# Editing a nanobody against tubulin polymerization-promoting protein family member 3

The target is tubulin polymerization-promoting protein family member 3, from Euteleosteomorpha.

Target sequence: MAESGHREQLLASFQRFAVHGDAKASGRELNGKNWAKLCKDCRVADGKAVTATEVDIVFSKVKQKASRVLTFEEFQRALEELAPKRFKGQSKEEALESMSQLVEGQEPTNAGVTVRPPPDLLQTSSRPPPPSPPLDLL

Starting nanobody, numbered sequentially along the chain: QVQLQESGGGLVQAGGSLRLSCAGSGRTISKYIMAWFRQAPGKEREFVSSISESGRYTVYRDSVKGRFTIARDNAANAVYLQMNSLKPEDTAVYYCAAYSYHDPDEYWGQGTQVTVSS

A model of the two together, with the target as the first chain:
């Protein structure tokens, strides 16, 4: 199994959320609003083991003090912080892997829009998804 | 150091298609995330699309998803943007960019003009 493939897929999810709703975003930094949305959409925040409050606290903990955004490295540290809370009874390595699997391949949802898939015909709405789902890196 | 050169821009009618190319030189682009940005007159530069180092994962801004397709050919040291169903609001200078999380510098091309008229 290729380690670079998992890193690329996680980075793609980070960037999809980083550019969500912000035409000026470069995809290199994730603001607090989109961090919270990532945690909700990916079910990192499940309302039980990890709450929205804990998501906000971790954001403040891992970011640079004067910053309002996370770098990808800080985002990874935030997931490391939340993983043992989200996946109790697993080793640190197992919990982080489970956490990464929640986030890999995800796209931001369009809140308030009904559950119609995007108009992207490559979405494979007629068959199983291919290796190129709508959740592509960069 | 990577040098990037865009080509393939031009004037096209609404509903038409163009294919942009971005040729890398000086160094292989294979270790970089490659992206397209665009800038319309009087507006700030905005993200259009990106593709991972391996080419396996792509990202699109919502307004171009389903119409634009980014691809790379690392053996040819090139990145492409296929633009279909073009609209007047796609009119802009399109820039190719390369970056990574291992190299603090970003590399940019000089841009290619795309003009969509109706």
């Amino acid at each position: 199994m290729a380690e670079s493939g998992h890193r690329e897929q996680l980075l793609a999810s980070f960037q999809r959320f980083a550019v969500h709703g912000d035409a000026k975003a470069s995809g290199r930094e994730l603001n607090g609003k989109n961090w919270a949305k990532l945690c909700k959409d990916c079910r990192v925040a499940d309302g039980k083991a990890v709450t929205a409050t804990e998501v906000d606290i971790v954001f403040s903990k891992v970011k640079q003090k004067a910053s309002r955004v996370l770098t990808f490295e800080e985002f990874q540290r935030a997931l490391e912080e939340l993983a043992p809370k989200r996946f109790k009874g697993q080793s640190k390595e197992e919990a982080l892997e489970s956490m990464s699997q929640l986030v890999e391949g995800q796209e931001p949802t369009n809140a308030g829009v009904t559950v119609r898939p995007p108009p992207d015909l490559l979405q494979t709405s007629s068959r199983p998804p291919p290796p190129s789902p709508p959740l592509d890196l960069l | 150091q990577v040098q990037l050169q865009e080509s393939g821009g031009g004037l096209v009618q609404a509903g038409g298609s163009l294919r942009l190319s971005c040729a890398g030189s000086g160094r292989t682009i294979s270790k970089y995330i490659m992206a397209w940005f665009r800038q319309a007159p009087g507006k700030e530069r905005e993200f259009v699309s990106s593709i991972s180092e391996s080419g396996r994962y792509t990202v699109y801004r919502d307004s171009v998803k389903g119409r634009f397709t980014i691809a790379r050919d690392n053996a040819a040291n090139a990145v492409y943007l296929q633009m279909n169903s073009l609209k007047p609001e796609d009119t802009a200078v399109y820039y190719c960019a390369a970056y990574s999380y291992h190299d603090p510098d970003e590399y940019w091309g000089q841009g290619t003009q795309v003009t969509v008229s109706s």

Every structure here was computed, and every statement about binding rests on a prediction of interface quality rather than a measurement.

## V59L + Y101N

In the starting binder, V59 in CDR2 lay against target R16, and Y101 in CDR3 against target L11 and F72. Changing both brought a large predicted loss. The mutant could not be placed reliably on the target. Small, polar asparagine is probably a poor substitute for a ring beside hydrophobic residues, though V59L may share the blame.

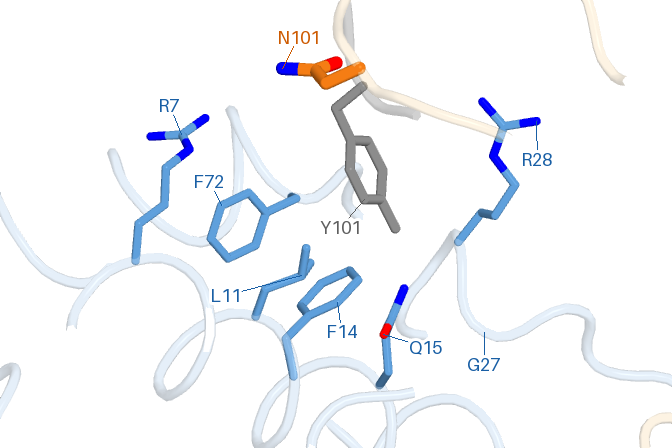
Y101N overlaid on the earlier pose near target L11 and F72, with the old side chain gray, the new one orange and target residues blue. Dashes in these pictures mark polar contacts in a single prediction; the description keeps to bonds found in a majority of the models.

## S54R + Y99F

Binder S54 in CDR2 hydrogen-bonded to target E8, including through the backbone, while Y99 in CDR3 rested on target R28. The pair produced a predicted loss. No dependable pose emerged. Arginine may be too long for the serine's place, and phenylalanine lacks tyrosine's hydroxyl, but the effects could not be separated.

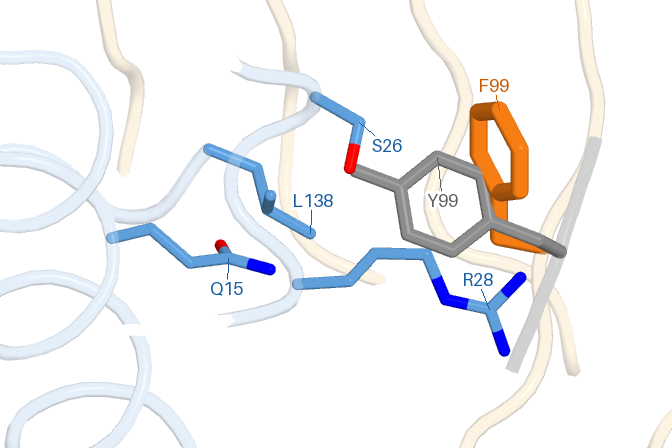
Y99F overlaid on the earlier pose near target Q15 and R28.

## Y57W

Binder Y57 in CDR2 covered target E8, Q9 and A12, along one helix. Tryptophan here meant a predicted loss. The pose moved, and W57 kept E8 and Q9 but no longer reached A12. The larger ring may have been harder to seat against the helix.

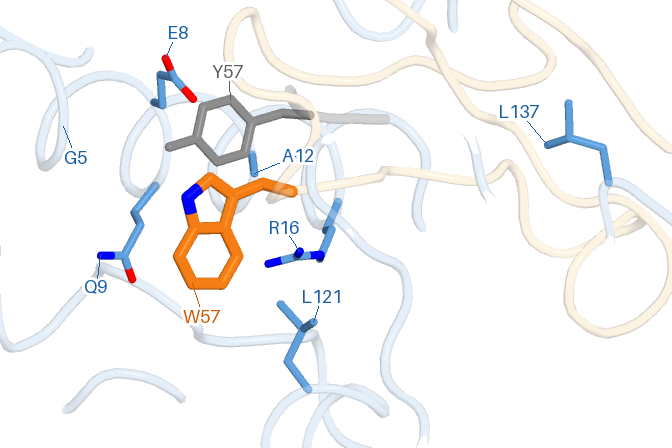
Y57W beside target E8, Q9 and A12.

## S50F + V59Y

In the binder's CDR2, S50 had no consistent partner and V59 touched target R16. With both made aromatic, predicted binding was essentially unchanged, and the starting sequence remained the working design. In a shifted pose, F50 met target Q15 and R16, and Y59 spread across target R16, V19, E107 and P108. Binder E53 also gained a backbone hydrogen bond to target E8. Touching more of the target was not enough.

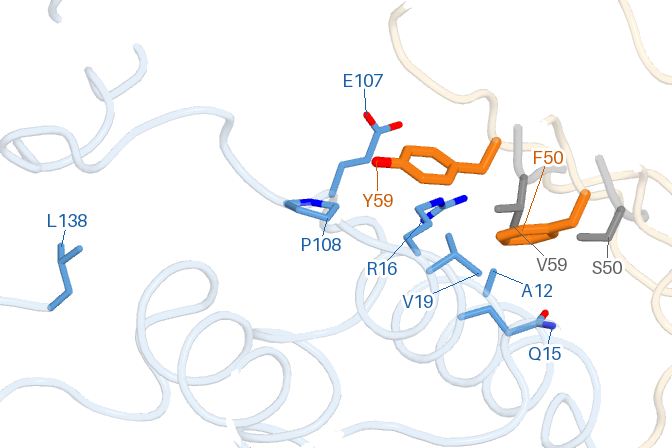
S50F + V59Y with target Q15, R16, V19, E107 and P108.

## S54K

This edit replaced only binder S54, a hydrogen-bond partner of target E8. The predicted loss was large. The binding position became uncertain, even though lysine could in principle pair with glutamate. A short hydroxyl side chain probably offers a close fit that opposite charge alone cannot replace.

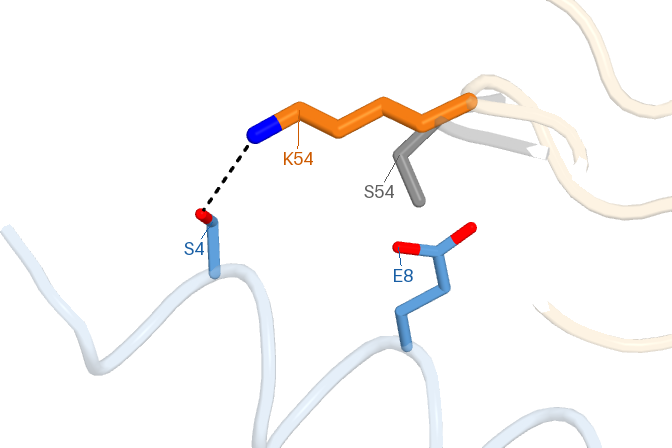
S54K near target S4 and E8.

## S52H + T58R

In CDR2, binder S52 touched and hydrogen-bonded to target E8, and T58 made a backbone hydrogen bond with target R16. A large predicted loss followed. The mutant had no trustworthy pose. Histidine may have crowded E8, or the new arginine may have been repelled by R16.

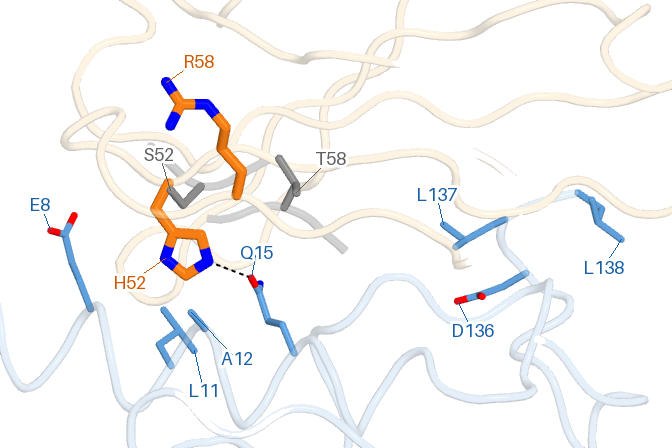
S52H + T58R near target E8, L11, A12 and Q15.

## V59Y

Binder V59, the neighbor of target R16, became tyrosine again, this time with S50 intact. On its own, the edit caused a large predicted loss. No pose could be assigned with confidence. Since the same tyrosine was tolerated alongside S50F, the phenylalanine apparently compensated for it, perhaps by supporting the shifted pose.

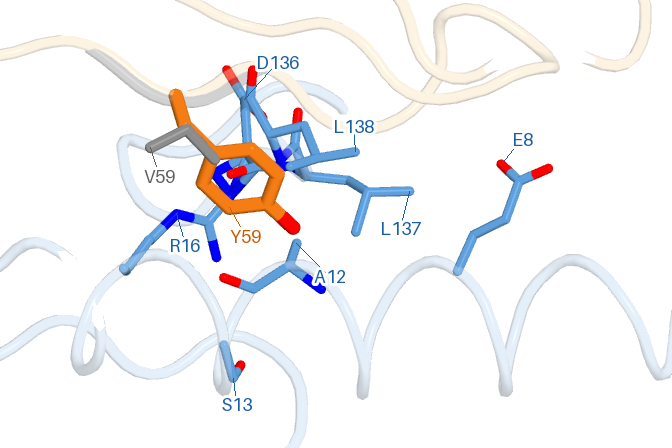
V59Y overlaid on the earlier pose near target A12 and R16.

## Y57F

This edit removed the hydroxyl from binder Y57, which lay over target E8, Q9 and A12. It gave a predicted gain, and the mutant became the working design. F57 touched E8 and Q9, just as tryptophan had, so the contacts do not explain the difference. The hydroxyl, at least, appeared dispensable.

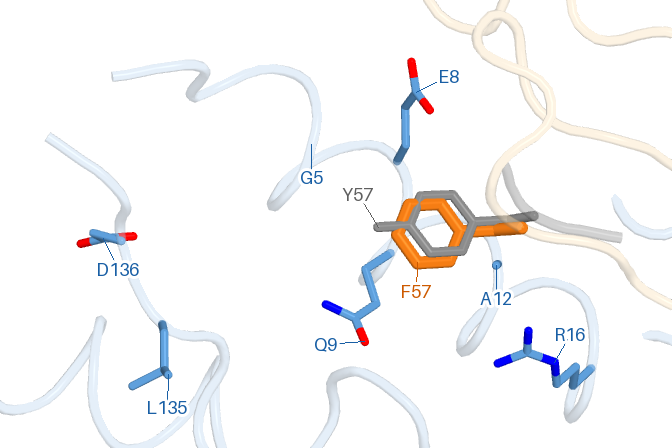
Y57F beside target E8, Q9 and A12.

## E53S + Y101F

In the working design, CDR2 residue E53 formed a salt bridge with target R7 while sitting against the like-charged target E8. Binder Y101 touched target L11, R28 and F72 and hydrogen-bonded to the backbone of target G27. The outcome was a predicted loss.

The pose shifted, and F101 added target Q15 but gave up the G27 bond. Binder S53 hydrogen-bonded to E8 and S54 gained a backbone bond to it, while S52 lost its own. Relieving the repulsion may not have repaid the loss of the R7 salt bridge.

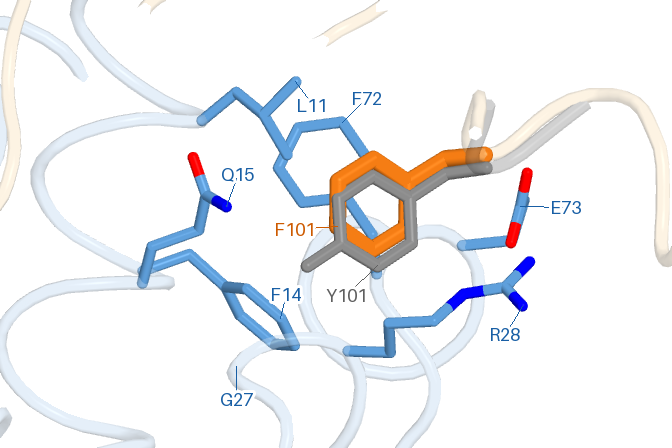
Y101F near target L11, Q15, R28 and F72, with the old binder overlaid on the new pose.

## F57Y + Y99H

Binder F57, against target E8 and Q9, reverted to tyrosine. Histidine replaced binder Y99, which now hydrogen-bonded to target Q15 as well as touching R28. Together they led to a predicted loss. Y57 regained target A12, and H99 traded the Q15 bond for one to R28. The reversion undid an earlier gain and could account for the result without any harm from histidine.

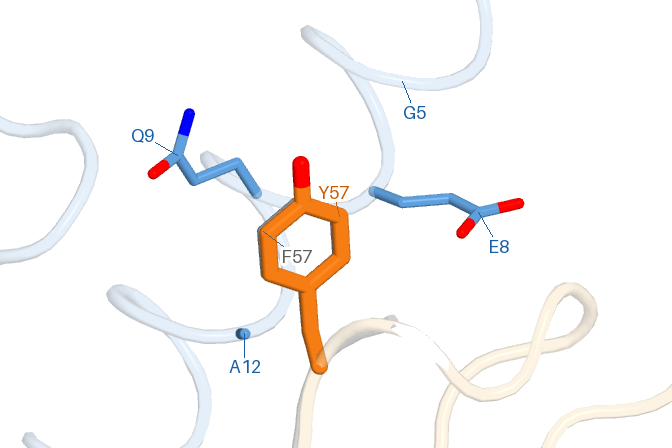
F57Y near target E8, Q9 and A12, with the old binder overlaid on the new pose.

## Y101F

Here binder E53 stayed, and only Y101 changed, at its site among target L11, G27, R28 and F72. This yielded a predicted gain and was carried forward. F101 lost the G27 hydrogen bond but added target F14 and Q15, and binder S54 gained a backbone bond to target E8. A plain ring probably suits this largely hydrophobic patch. The comparison also points to E53S as the source of the loss when the two were combined.

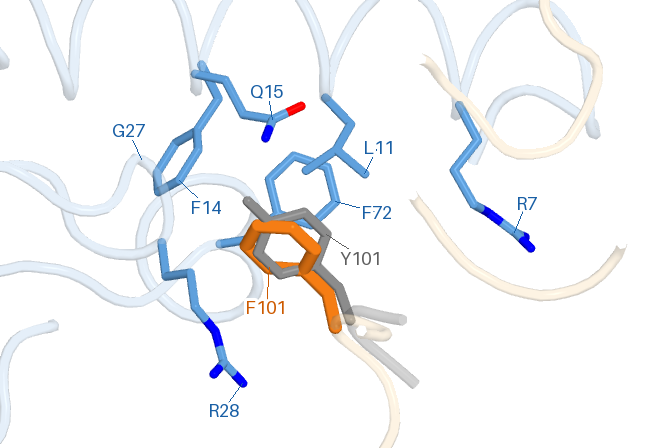
Y101F among target L11, F14, Q15, R28 and F72.

## S54L + F57N

Binder S54 was hydrogen-bonded to target E8, and F57 lay on target E8 and Q9. Replacing them resulted in a large predicted loss. The mutant found no convincing placement. Leucine cannot supply serine's side-chain hydrogen bond, which fits the earlier losses at position 54, although asparagine's share is unknown.

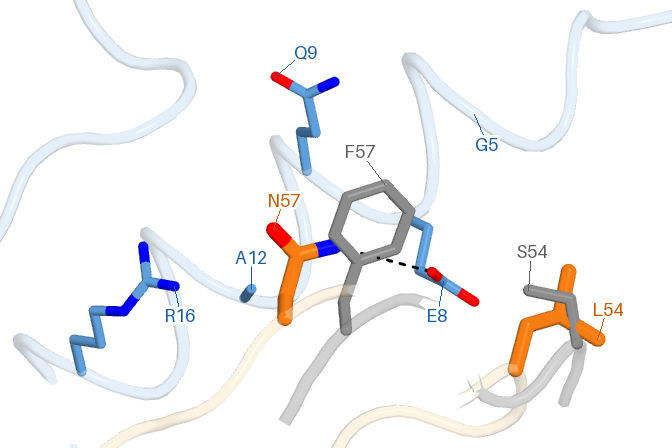
S54L + F57N near target G5, E8, Q9 and A12.

## I33W + S100D

Binder I33 in CDR1 touched target L11, and S100 in CDR3 only grazed target R28. A predicted gain made this mutant the working design. With the pose adjusted, W33 spanned target E8, L11, A12 and Q15. D100 formed a backbone hydrogen bond with R28, and binder E106 also settled against that arginine. Broader coverage of the helix and a better-placed CDR3 could both have contributed.

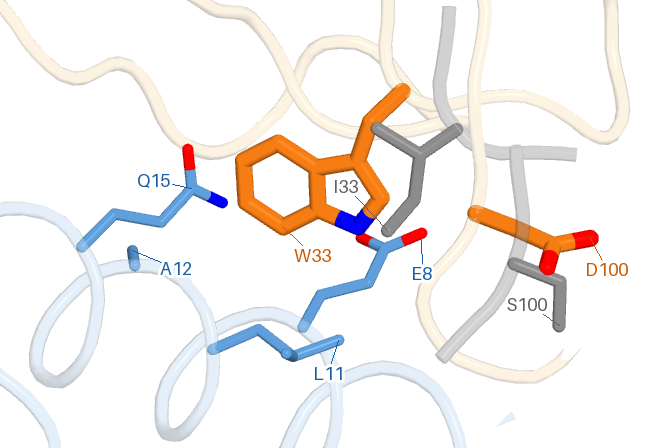
I33W + S100D with target E8, L11, A12 and Q15.

## W33L

Leucine replaced binder W33, which stretched across target E8, L11, A12 and Q15. The smaller side chain incurred a predicted loss. L33 reached only L11 and Q15, and the pose moved. Binder Y99 lost its hydrogen bond to Q15, F101 lost contact with Q15, and E106 no longer lay against target R28. Tryptophan thus seemed both to cover the helix and to help position CDR3.

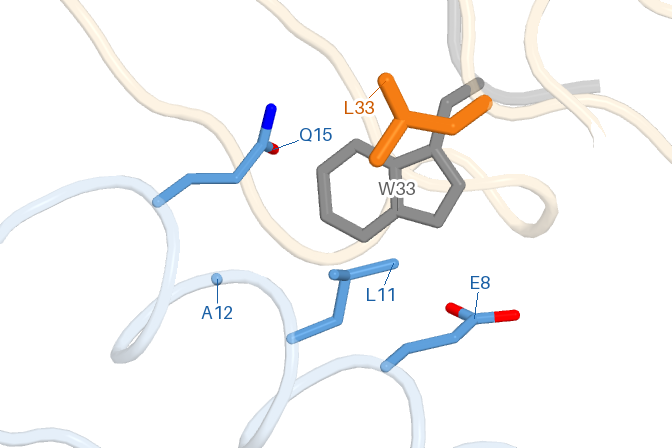
W33L against target E8, L11, A12 and Q15.

## V59I + D103W

Binder V59 now touched target A12, Q15 and R16, while D103 in CDR3 just brushed target R28. Enlarging both ended in a predicted loss. I59 kept the same partners, and W103 found no lasting one. As the pose shifted, binder E53 gained a backbone bond to target E8, but hydrogen bonds vanished from binder T58 to target R16, D100 to R28, and H102 to R7. Either edit could have displaced the loops.

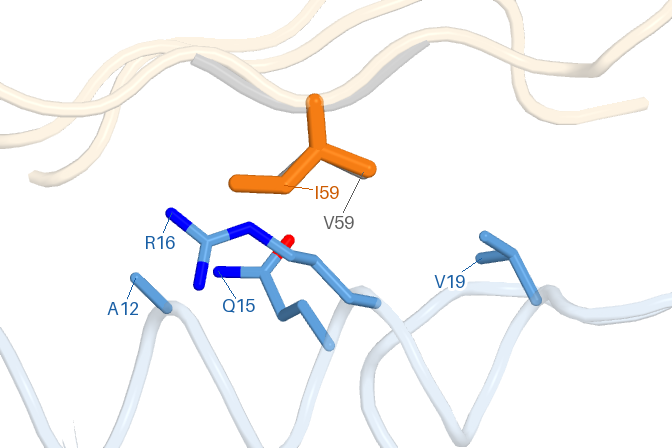
V59I near target A12, Q15 and R16, with the old binder overlaid on the new pose.

## S54Y + Y99S

Binder S54 held target E8 by hydrogen bonds, and Y99 bonded to target Q15 while resting on R28. Exchanging their side chains gave a large predicted loss. The pose was left unresolved. Both positions kept a hydroxyl, which suggests that reach and size matter at one or both.

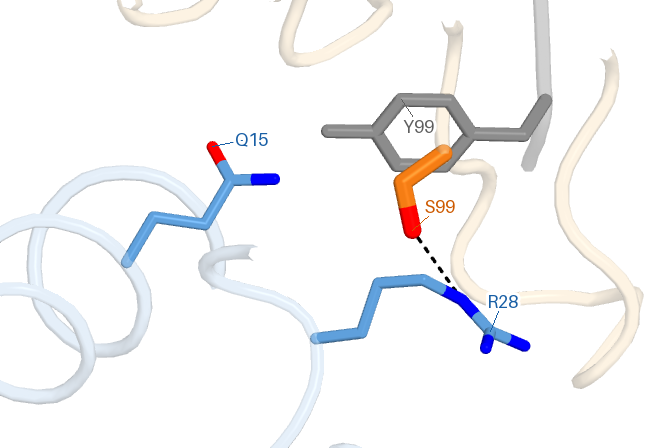
Y99S near target Q15 and R28.

## F57E + D103L

Binder F57 lay against target G5, E8 and Q9, and D103 had only a marginal contact with target R28. These edits delivered a predicted gain and were kept. In a shifted pose, E57 touched target E8, Q9 and A12 and formed a salt bridge with R16, while L103 made a backbone hydrogen bond with R28. Glutamate plausibly lies along the helix while adding a charge pair that the rings could not. Neither edit was tested alone.

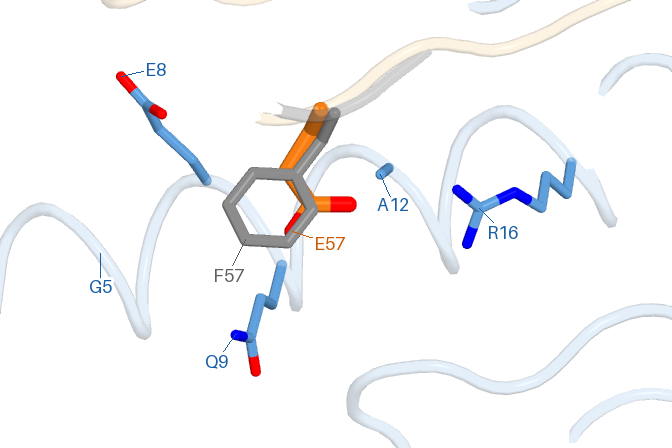
F57E with target E8, Q9, A12 and R16.

## The resulting design

The best design overall carried I33W + Y57E + S100D + Y101F + D103L. It showed a large predicted gain over the start, with a confidently modelled interface.

Final sequence: QVQLQESGGGLVQAGGSLRLSCAGSGRTISKYWMAWFRQAPGKEREFVSSISESGRETVYRDSVKGRFTIARDNAANAVYLQMNSLKPEDTAVYYCAAYDFHLPDEYWGQGTQVTVSS

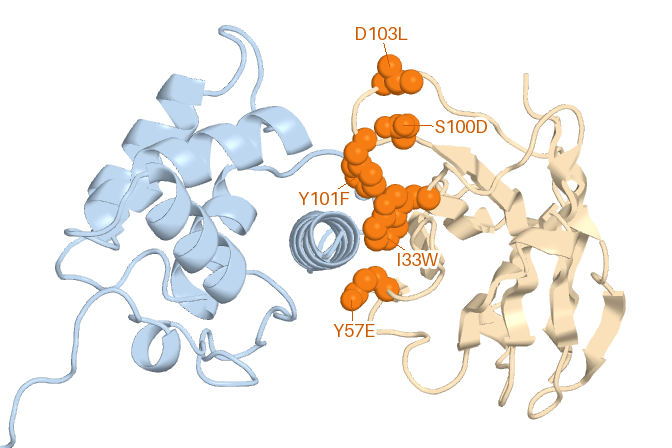
The final complex, with the target pale blue, the binder pale orange and side chains that differ from the start as orange spheres.

## What the predictions favor against this target

The interface centered on the target's helical stretch from R7 to V19 and on loop residue R28. The predictions favor a broad tryptophan at binder position 33, across target E8, L11, A12 and Q15. They also favor phenylalanine at binder position 101, against target L11, F14 and F72.

Around target E8, they favor keeping the binder's small hydrogen-bonding S52 and S54, along with E53 for its salt bridge to target R7. Binder position 57 needed no ring: glutamate reaching target R16 worked alongside L103. Binder Y99 linked target Q15 and R28, with R28 also held by backbone bonds from binder D100 and L103 and a salt bridge from E106. At the edges, framework E44 and K65 paired with target K24 and E107.

The clearest thing to avoid is a larger residue at binder position 54, since every mutant carrying one suffered a predicted loss. Enlarging binder V59 never brought a predicted gain, and replacements of S52, T58 and Y99 fared poorly, though only in combination with other edits. The predictions favor leaving these positions intact and retaining the large ring at 33.